Designing an antibody Fv against Cas2

This site on the CRISPR-associated endoribonuclease Cas2 from Pseudomonadota poses a mixed chemical problem. Hydrophobic side chains on its strands lie beside charged helices and loops with exposed backbone. A binder has to cover the greasy surface while replacing the hydrogen bonds to water that any buried polar group gives up.

Target sequence: MQADEVRFMWLMVFFDLPTRTKPQRRRANRFRQFLKKDGYIMLQFSVYARVCRGQDAVDKHVRRVRTSLPKEGSVRTLQVTDRQYGRMELMLGIAPKTEEIGSSQMVLL

Starting Fv: VH: EVQLQQSGAELVRAGSSVKMSCKASGYDFDIFSMNWVKQRPGQGLEWIGYIRPHSSRTKYNEKFKGKTTLTVDKSSSTAYMQLRSLTSEDSAVYFCARQLLPGPLQILGYWGQGTTLTVSS VL: DIQMTQTTSSLSASLGDRVTISCRASQDILDYLNWYQQKPDGTVKLLIYYTSRLASGVPSRFSGSGSGTDYSLTISNLEQEDIATYFCQQADFQTATFGGGTKLEIK

Structure prediction before any mutation:
């Protein structure tokens, strides 16, 4: 009686895209907008995550990332379980706060 | 079905402490932050803070540091909020609210019914 | 500290109207903006999260938009059940801050 037993997973997308020139920054922003429109939430400027219902959804969204790749730079994907994702921790350094959401990439947009 | 059942109304004297509860069911209590929100009569919503059950780590609105203590009992899937040194300014409805999605963002997706606290002078 | 401002505290509109409620942040909040509805009986529910994403079960006549410091909630085709107070909320990884609320009445 496990009809509709669905494992929720999270698809994480990590990217490193060049942003030195205006065309590069526009392409990077277009990729970020694609991720937002495709249901991702920004965790850090170059790290996005979305919830996926089952492996088929993970596979679908990996294919959508593949077809939307920028022409330069690198993109990594990683699926994790809902439980692994939920235990994510924000850790700040011993010195003054070092994580600034959006600071470097937002300046370039 | 996600449910948050809060403890009943409280009438307490100024200067004392009170501890209210929020019993959760229908989900993995360990991986979703529990938030607390204050609302004085006729006033807006005010975020108090959250607790992450798996680590018991807390984050407080600076206004409520020293006033509040958030705890959890994972075995009973219950979150607690203690308020100390009560004054009439603490008379309010207090909500617990679970974040919508696991992870770092405090989007308040599910709300308890509220606990009314009345502090007599 | 991030401050969230809803300059309109009360708003009256007619059934069927299109209503827009504004919310301004004291700094760029990077789309980490949510909207809540509080009914007259005190119950609160999430309407919109991450600027424009509709929460489950919320009618499509609700929508959210904005960026940077300026955000809005739009209700199209206003219905009687939309009598409520609407709160914006900034929520990032460490803090959450509500706006002061906008009370919507139907005349």
């Amino acid at each position: 009686m496990q009809a509709d037993e669905v494992r929720f997973m999270w698809l994480m997308v990590f990217f490193d895209l060049p942003t030195r020139t205006k065309p590069q920054r526009r392409r990077a922003n277009r990729f970020r907008q694609f991720l937002k429109k495709d249901g991702y939430i920004m965790l850090q400027f170059s790290v996005y995550a979305r919830v996926c219902r089952g492996q088929d959804a993970v596979d679908k969204h990996v294919r959508r990332v593949r077809t939307s790749l920028p022409k330069e730079g690198s993109v990594r994907t990683l699926q994790v379980t809902d439980r692994q994702y939920g235990r994510m921790e924000l850790m700040l350094g011993i010195a003054p706060k070092t994580e600034e959401i959006g600071s470097s990439q937002m300046v370039l947009l | 079905e996600v449910q948050l059942q809060q403890s009943g109304a409280e009438l307490v004297r100024a200067g004392s402490s009170v501890k209210m509860s929020c019993k959760a069911s229908g989900y993995d209590f360990d991986i979703f932050s529990m938030n607390w929100v204050k609302q004085r009569p006729g006033q807006g919503l005010e975020w108090i803070g959250y607790i992450r059950p798996h680590s018991s780590r807390t984050k407080y609105n600076e206004k409520f540091k020293g006033k509040t203590t958030l705890t959890v009992d994972k075995s009973s899937s219950t979150a607690y909020m203690q308020l100390r040194s009560l004054t009439s300014e603490d008379s309010a409805v207090y909500f617990c609210a679970r974040q919508l999605l696991p992870g770092p963002l405090q989007i308040l997706g599910y709300w308890g019914q509220g606990t009314t606290l009345t502090v007599s002078s | 500290d991030i401050q969230m401002t809803q300059t309109t505290s009360s708003l009256s509109a007619s059934l069927g109207d299109r209503v827009t409620i504004s919310c301004r942040a004291s700094q760029d909040i990077l789309d980490y903006l949510n909207w809540y509805q509080q009914k007259p009986d005190g119950t609160v529910k999430l309407l919109i999260y991450y600027t424009s994403r509709l929460a489950s079960g919320v009618p499509s006549r609700f929508s959210g938009s904005g960026s940077g410091t300026d955000y809005s909630l739009t209700i199209s085709n206003l219905e009687q059940e939309d009598i409520a107070t609407y709160f914006c909320q900034q929520a990032d990884f460490q803090t959450a801050t509500f706006g002061g609320g906008t009370k919507l009445e139907i005349k």

Structures and binding changes alike are computed here, not measured in the lab. Numbering is sequential along each chain and follows no antibody convention. Each mutant is made from the best design so far, the incumbent, and compared with it.

At the start, heavy-chain CDR-H1 and CDR-H2 face the target's charged stretch from Asp82 to Glu89, and CDR-H3 reaches the strand residues Trp10 and Leu43. The light chain lies along the target from Lys36 to Leu43.

Relative to the starting design, heavy-chain Ser55→Asn with light-chain Tyr50→Phe makes the predicted interaction far weaker. Ser55 only grazes target Glu89, whereas Tyr50, in CDR-L2, rests on target Ile41 and hydrogen-bonds to the Met42 backbone. The mutant has no reliable bound structure. Phenylalanine keeps the ring but lacks the hydroxyl, so losing that bond is a plausible cause, though the two replacements are not tested separately.

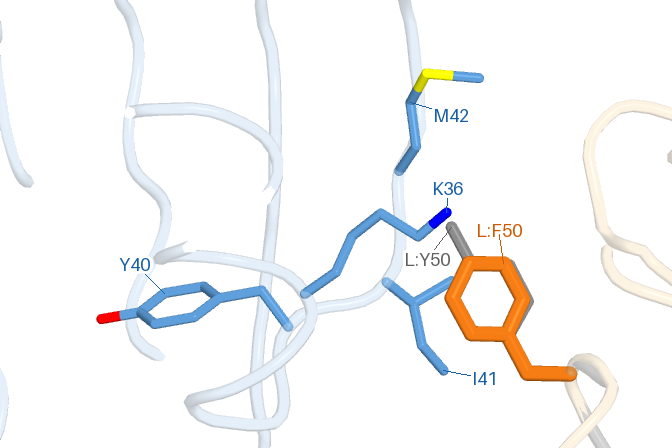
Light-chain Tyr50→Phe overlaid on the earlier pose, with the old side chain gray, the new one orange, and target Lys36, Tyr40, Ile41 and Met42 blue. Throughout, dashed lines are the polar contacts of just the one model drawn; the text counts only contacts that most of the models share.

The mutant with heavy-chain Leu101→Tyr and light-chain Ser52→Asp looks like an improvement in predicted binding. In CDR-H3, Leu101 contacts target Trp10, and tyrosine keeps that contact while also reaching Val51. Light-chain position 52 has no stable partner before or after. The larger aromatic side chain probably covers the hydrophobic strand surface better, although an indirect effect of the aspartate is possible. Both replacements carry forward.

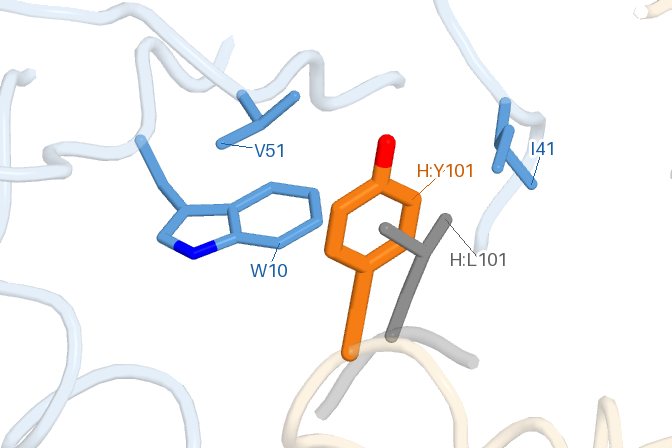
Heavy-chain Leu101→Tyr beside target Trp10, Ile41 and Val51.

Predicted affinity after heavy-chain Pro104→Leu and Gln106→Pro stands above that of the incumbent. Pro104 lies against target Leu43, Tyr85 and Met88, while leucine lies along the loop of Met88, Glu89 and Leu90. Position 106 makes no lasting contact in either form. Leucine's reach may suit that loop, and moving a proline may favorably reshape CDR-H3. This mutant becomes the incumbent.

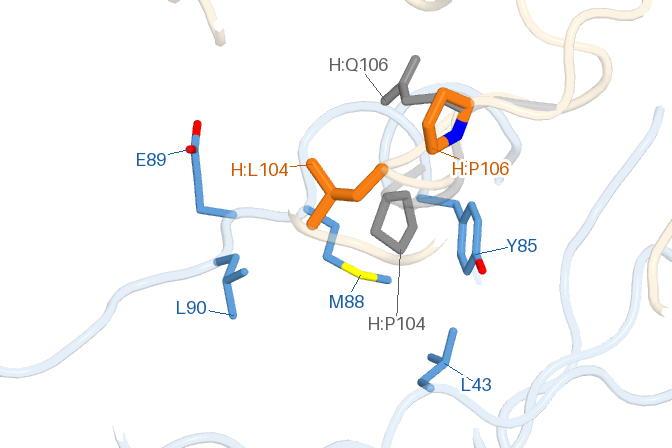
Heavy-chain Pro104→Leu and Gln106→Pro with target Leu43, Tyr85, Met88, Glu89 and Leu90.

Relative to the incumbent, heavy-chain Gly109→Glu with light-chain Arg53→Asn makes the modelled interaction far weaker. Arg53, in CDR-L2, hydrogen-bonds to the backbone of target Lys36, Gly39 and Tyr40, while Gly109 has no regular target contact. The mutant cannot be placed with confidence. Asparagine is probably too short to span those backbone groups, and glutamate could also disturb the base of CDR-H3.

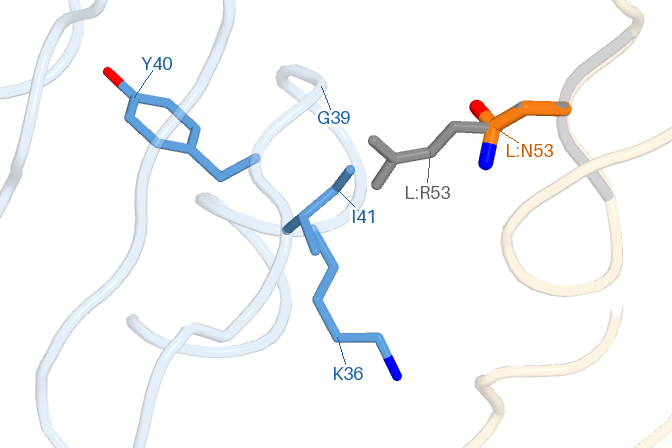
Light-chain Arg53→Asn overlaid on the earlier pose, near target Lys36, Gly39, Tyr40 and Ile41.

The light-chain Leu30→Trp and Tyr50→His mutant looks like a step backward in computed binding. In CDR-L1, tryptophan keeps leucine's contacts with target Ile101 and Gly102 and adds a hydrogen bond to the Ile101 backbone, but gives up Met42. Histidine still touches target Ile41 but lacks tyrosine's bond to the Met42 backbone. Both replacements thus loosen the hold on Met42, which may outweigh the new bond.

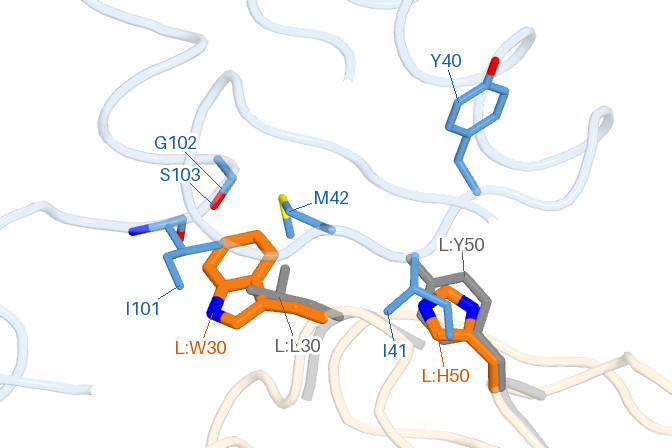
Light-chain Leu30→Trp and Tyr50→His with target Ile41, Met42, Ile101 and Gly102.

Expected affinity after heavy-chain Ile31→Asp and light-chain Phe93→Lys stands far below that of the incumbent. Ile31, in CDR-H1, sits against target Asp82 and Arg83, and Phe93, in CDR-L3, against target Leu43 and Ile101. No dependable pose emerges. Each replacement puts a charge where a nonpolar group was packed: aspartate may be repelled by Asp82, and lysine is likely a poor partner for aliphatic side chains.

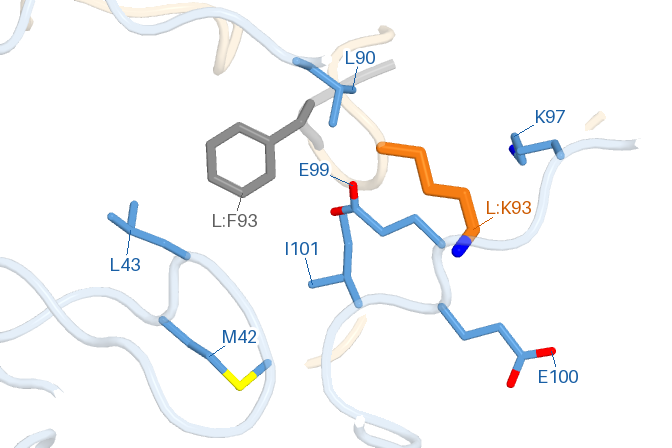
Light-chain Phe93→Lys overlaid on the earlier pose, among target residues including Met42, Leu43, Leu90 and Ile101.

Compared with the incumbent, heavy-chain Gly103→Met with light-chain Tyr50→Phe makes the predicted interaction much weaker. Gly103 brushes target Tyr85 and Gly86, where a methionine may not fit, and phenylalanine again removes the hydroxyl available to the target's Met42 backbone. The new contacts are uncertain. Two large losses now share Tyr50→Phe, which strengthens the case for the hydroxyl without isolating it.

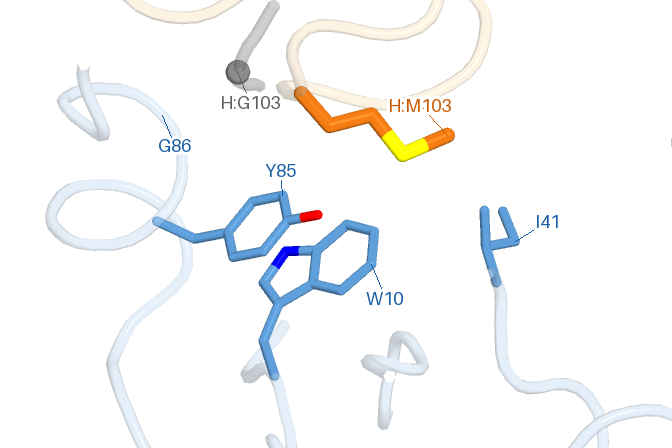
Heavy-chain Gly103→Met with target Trp10, Ile41, Tyr85 and Gly86.

The heavy-chain Asp30→Asn and Arg57→Trp mutant looks like a large step backward in predicted binding. Asp30 forms salt bridges with Arg83 and Arg87 on the target helix, while Arg57 only skims target Glu89 in the incumbent. The mutant settles into no trustworthy pose. Asparagine has aspartate's size without its charge, so lost ion pairing is a likely cause, though the bulky tryptophan could contribute.

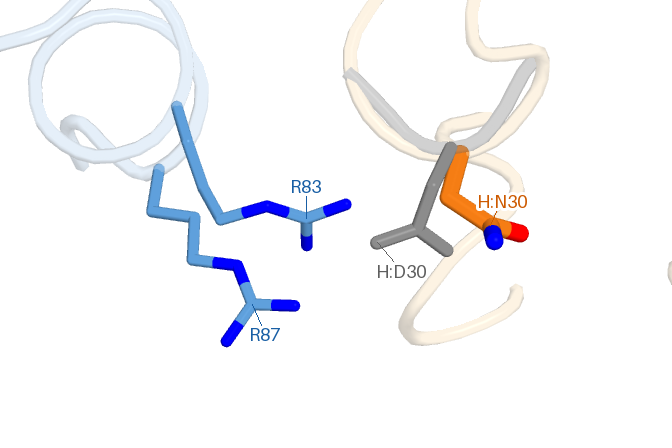
Heavy-chain Asp30→Asn overlaid on the earlier pose, facing target Arg83 and Arg87.

Computed affinity after heavy-chain Arg52→Ile and Pro102→Met stands far below the incumbent's. Arg52, in CDR-H2, pairs with target Glu89 and hydrogen-bonds to the backbone of Gly86 and Met88. Pro102 nestles against target Trp10, Asp82 and Tyr85. The mutant's placement is unresolved, but isoleucine cannot supply arginine's polar interactions, and methionine may loosen a loop that proline restrains.

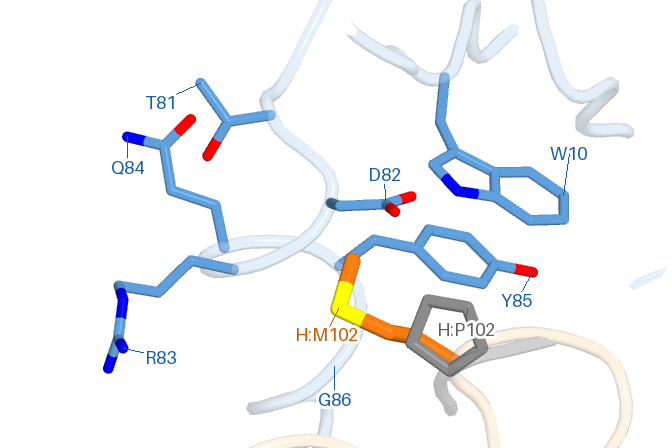
Heavy-chain Pro102→Met overlaid on the earlier pose, near target Trp10, Asp82, Tyr85 and Gly86.

Relative to the incumbent, heavy-chain Ile31→Glu with Gly103→Leu makes the modelled interaction far weaker. Both original residues face the target helix, Ile31 at Asp82 and Arg83, and Gly103 at Tyr85 and Gly86. With no reliable new pose, the explanation is an inference that echoes earlier mutants: an acid near target Asp82, added bulk in place of the glycine, or both may be poorly tolerated.

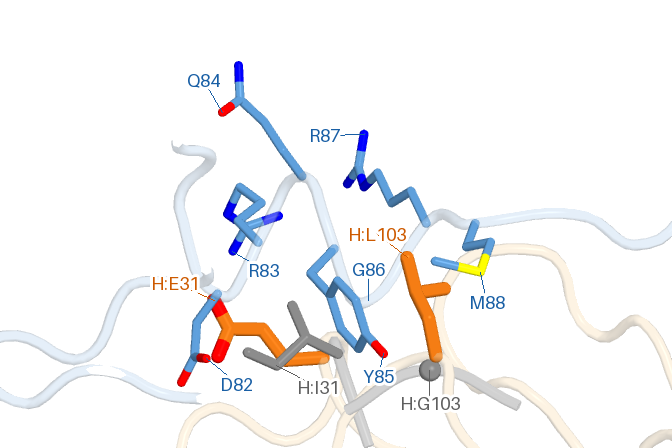
Heavy-chain Ile31→Glu and Gly103→Leu overlaid on the earlier pose, along target Asp82 through Met88.

The mutant with heavy-chain Leu104→Lys and light-chain Tyr32→Phe looks like a major setback for predicted binding. Lysine only grazes target Glu89 and Leu90, where leucine lay against both and Met88. In CDR-L1, phenylalanine loses tyrosine's bond to the target's Met42 backbone and its contact with Ile101. The Fv also shifts, parting heavy-chain Pro102 from target Asp82, and light-chain Leu30 and Phe93 from target Ile101. Either replacement could set off this wider change.

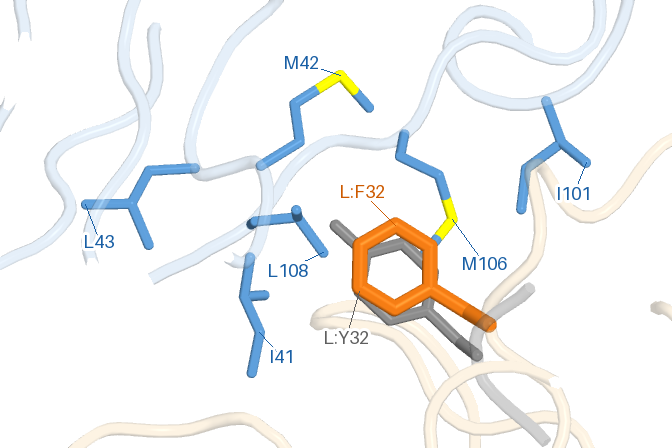
Light-chain Tyr32→Phe with target Ile41, Met42, Leu43 and Ile101.

Predicted affinity after heavy-chain Phe32→Tyr and Arg57→Ser stands about level with that of the incumbent. Tyrosine turns a marginal contact with target Asp82 into a hydrogen bond, while serine gives up arginine's light touch on target Glu89. The effects may cancel, or both may be small, since a new hydrogen bond often merely replaces one to water. Neither replacement is kept.

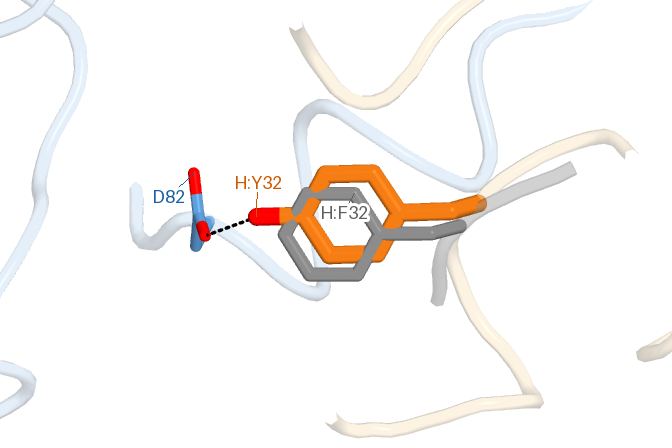
Heavy-chain Phe32→Tyr beside target Asp82.

Against the incumbent, heavy-chain Tyr101→Asp with Pro102→Ile makes the computed interaction far weaker. Tyr101 covers target Trp10, Ile41 and Val51, and Pro102 adjoins it on Trp10. The mutant has no credible bound arrangement. A short, charged aspartate is probably ill suited to this hydrophobic patch, and removing the proline may also alter the loop.

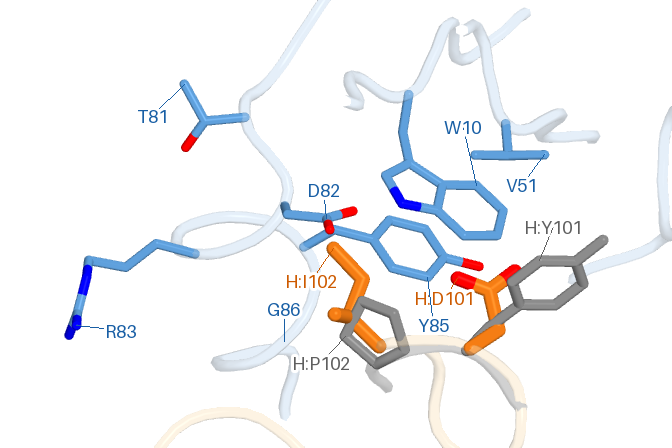
Heavy-chain Tyr101→Asp and Pro102→Ile overlaid on the earlier pose, near target Trp10, Val51, Asp82 and Tyr85.

The heavy-chain Gln99→Ile and Ile107→Trp mutant looks like an improvement in modelled binding. Neither original CDR-H3 residue has a steady target partner. Tryptophan now reaches target Ile41, while Ile99 still makes no lasting contact. Elsewhere, heavy-chain Pro102 loses target Tyr85 and light-chain Phe93 loses target Ile101. Fuller burial of Ile41 may outweigh those losses, and any contribution from Ile99 is not evident in the contacts. Both replacements enter the incumbent.

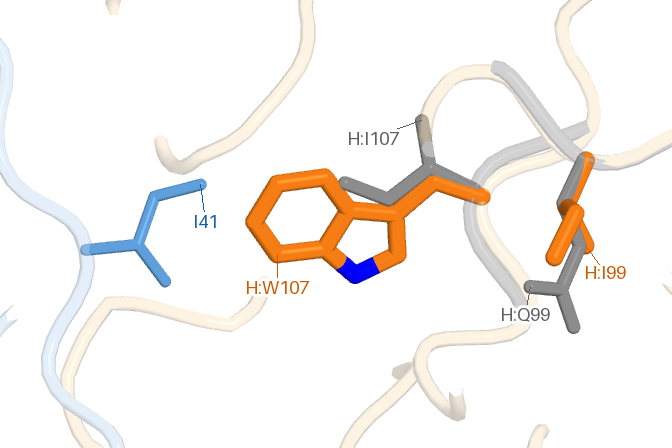
Heavy-chain Gln99→Ile and Ile107→Trp with target Ile41.

Expected affinity after heavy-chain Ile31→Trp and His54→Trp stands far below that of the incumbent. Trp31 does not keep isoleucine's contacts with target Asp82 and Arg83. His54 leans on target Arg87 and hydrogen-bonds to Glu89, whereas Trp54 merely brushes Glu89. The Fv moves, and although light-chain Thr95 meets target Gln105, heavy-chain Asp28 and Asp30 lose their salt bridges to the target helix. One or both indoles are probably too large for the original fit.

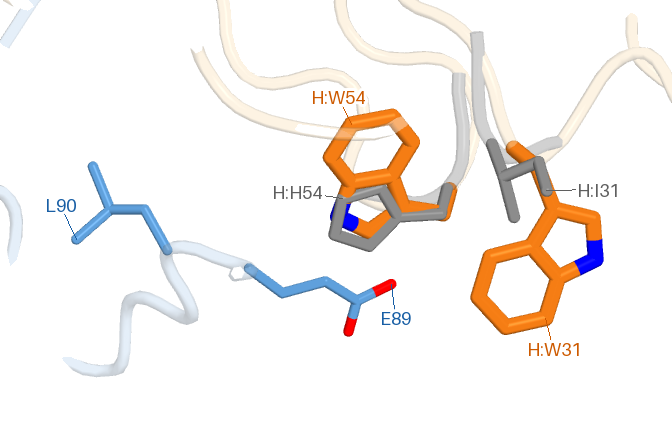
Heavy-chain Ile31→Trp and His54→Trp, with the old binder overlaid on the new pose near target Glu89 and Leu90.

Relative to the incumbent, heavy-chain Arg52→Trp with light-chain Arg53→Asp makes the predicted interaction far weaker. Both arginines hydrogen-bond to target backbone, the first at Gly86 and Met88 and the second at Lys36, Gly39 and Tyr40. No convincing pose remains. Tryptophan cannot reproduce the salt bridge to target Glu89, and a carboxylate cannot donate hydrogen bonds, so both chains probably lose an anchor.

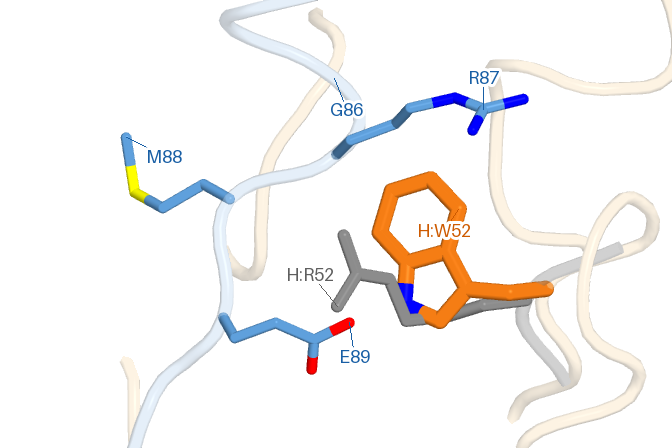
Heavy-chain Arg52→Trp overlaid on the earlier pose, beside target Gly86, Arg87, Met88 and Glu89.

The best design overall carries heavy-chain Gln99→Ile, Leu101→Tyr, Pro104→Leu, Gln106→Pro and Ile107→Trp, together with light-chain Ser52→Asp. Its predicted binding is far better than the starting design's, and its interface is modelled with confidence.

Final Fv: VH: EVQLQQSGAELVRAGSSVKMSCKASGYDFDIFSMNWVKQRPGQGLEWIGYIRPHSSRTKYNEKFKGKTTLTVDKSSSTAYMQLRSLTSEDSAVYFCARILYPGLLPWLGYWGQGTTLTVSS VL: DIQMTQTTSSLSASLGDRVTISCRASQDILDYLNWYQQKPDGTVKLLIYYTDRLASGVPSRFSGSGSGTDYSLTISNLEQEDIATYFCQQADFQTATFGGGTKLEIK

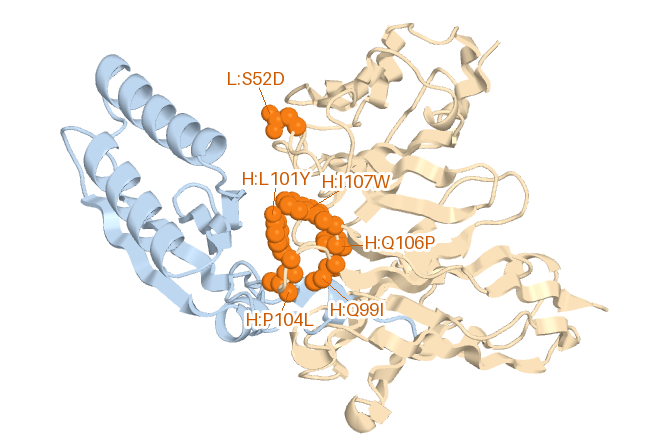
The whole final complex, with the target pale blue, the binder pale orange, and side chains that differ from the start as orange spheres.

The predictions favor a binder that covers this target's hydrophobic surface with CDR-H3, although paired replacements leave each single-position preference an inference. Aromatic side chains suit heavy-chain 101, over target Trp10, Ile41 and Val51, and heavy-chain 107, on Ile41. Leucine suits heavy-chain 104, along target Met88 to Leu90. Heavy-chain Pro102 and Gly103 appear worth keeping, as does the nonpolar packing of heavy-chain Ile31 and light-chain Leu30 and Phe93.

Around that core, the favored designs retain specific polar partners. Heavy-chain Asp28 and Asp30 supply acids for the target helix bearing Arg83 and Arg87, heavy-chain Arg52 and His54 engage target Glu89, and light-chain Asp31 pairs with target Lys36. Target backbone is met by heavy-chain Arg52 and light-chain Tyr32, Tyr50 and Arg53. The predictions argue against removing those tyrosine hydroxyls or arginines, neutralizing heavy-chain Asp30, placing charges at the packing positions, or crowding the target helix with bulk at heavy-chain 31, 54 or 103.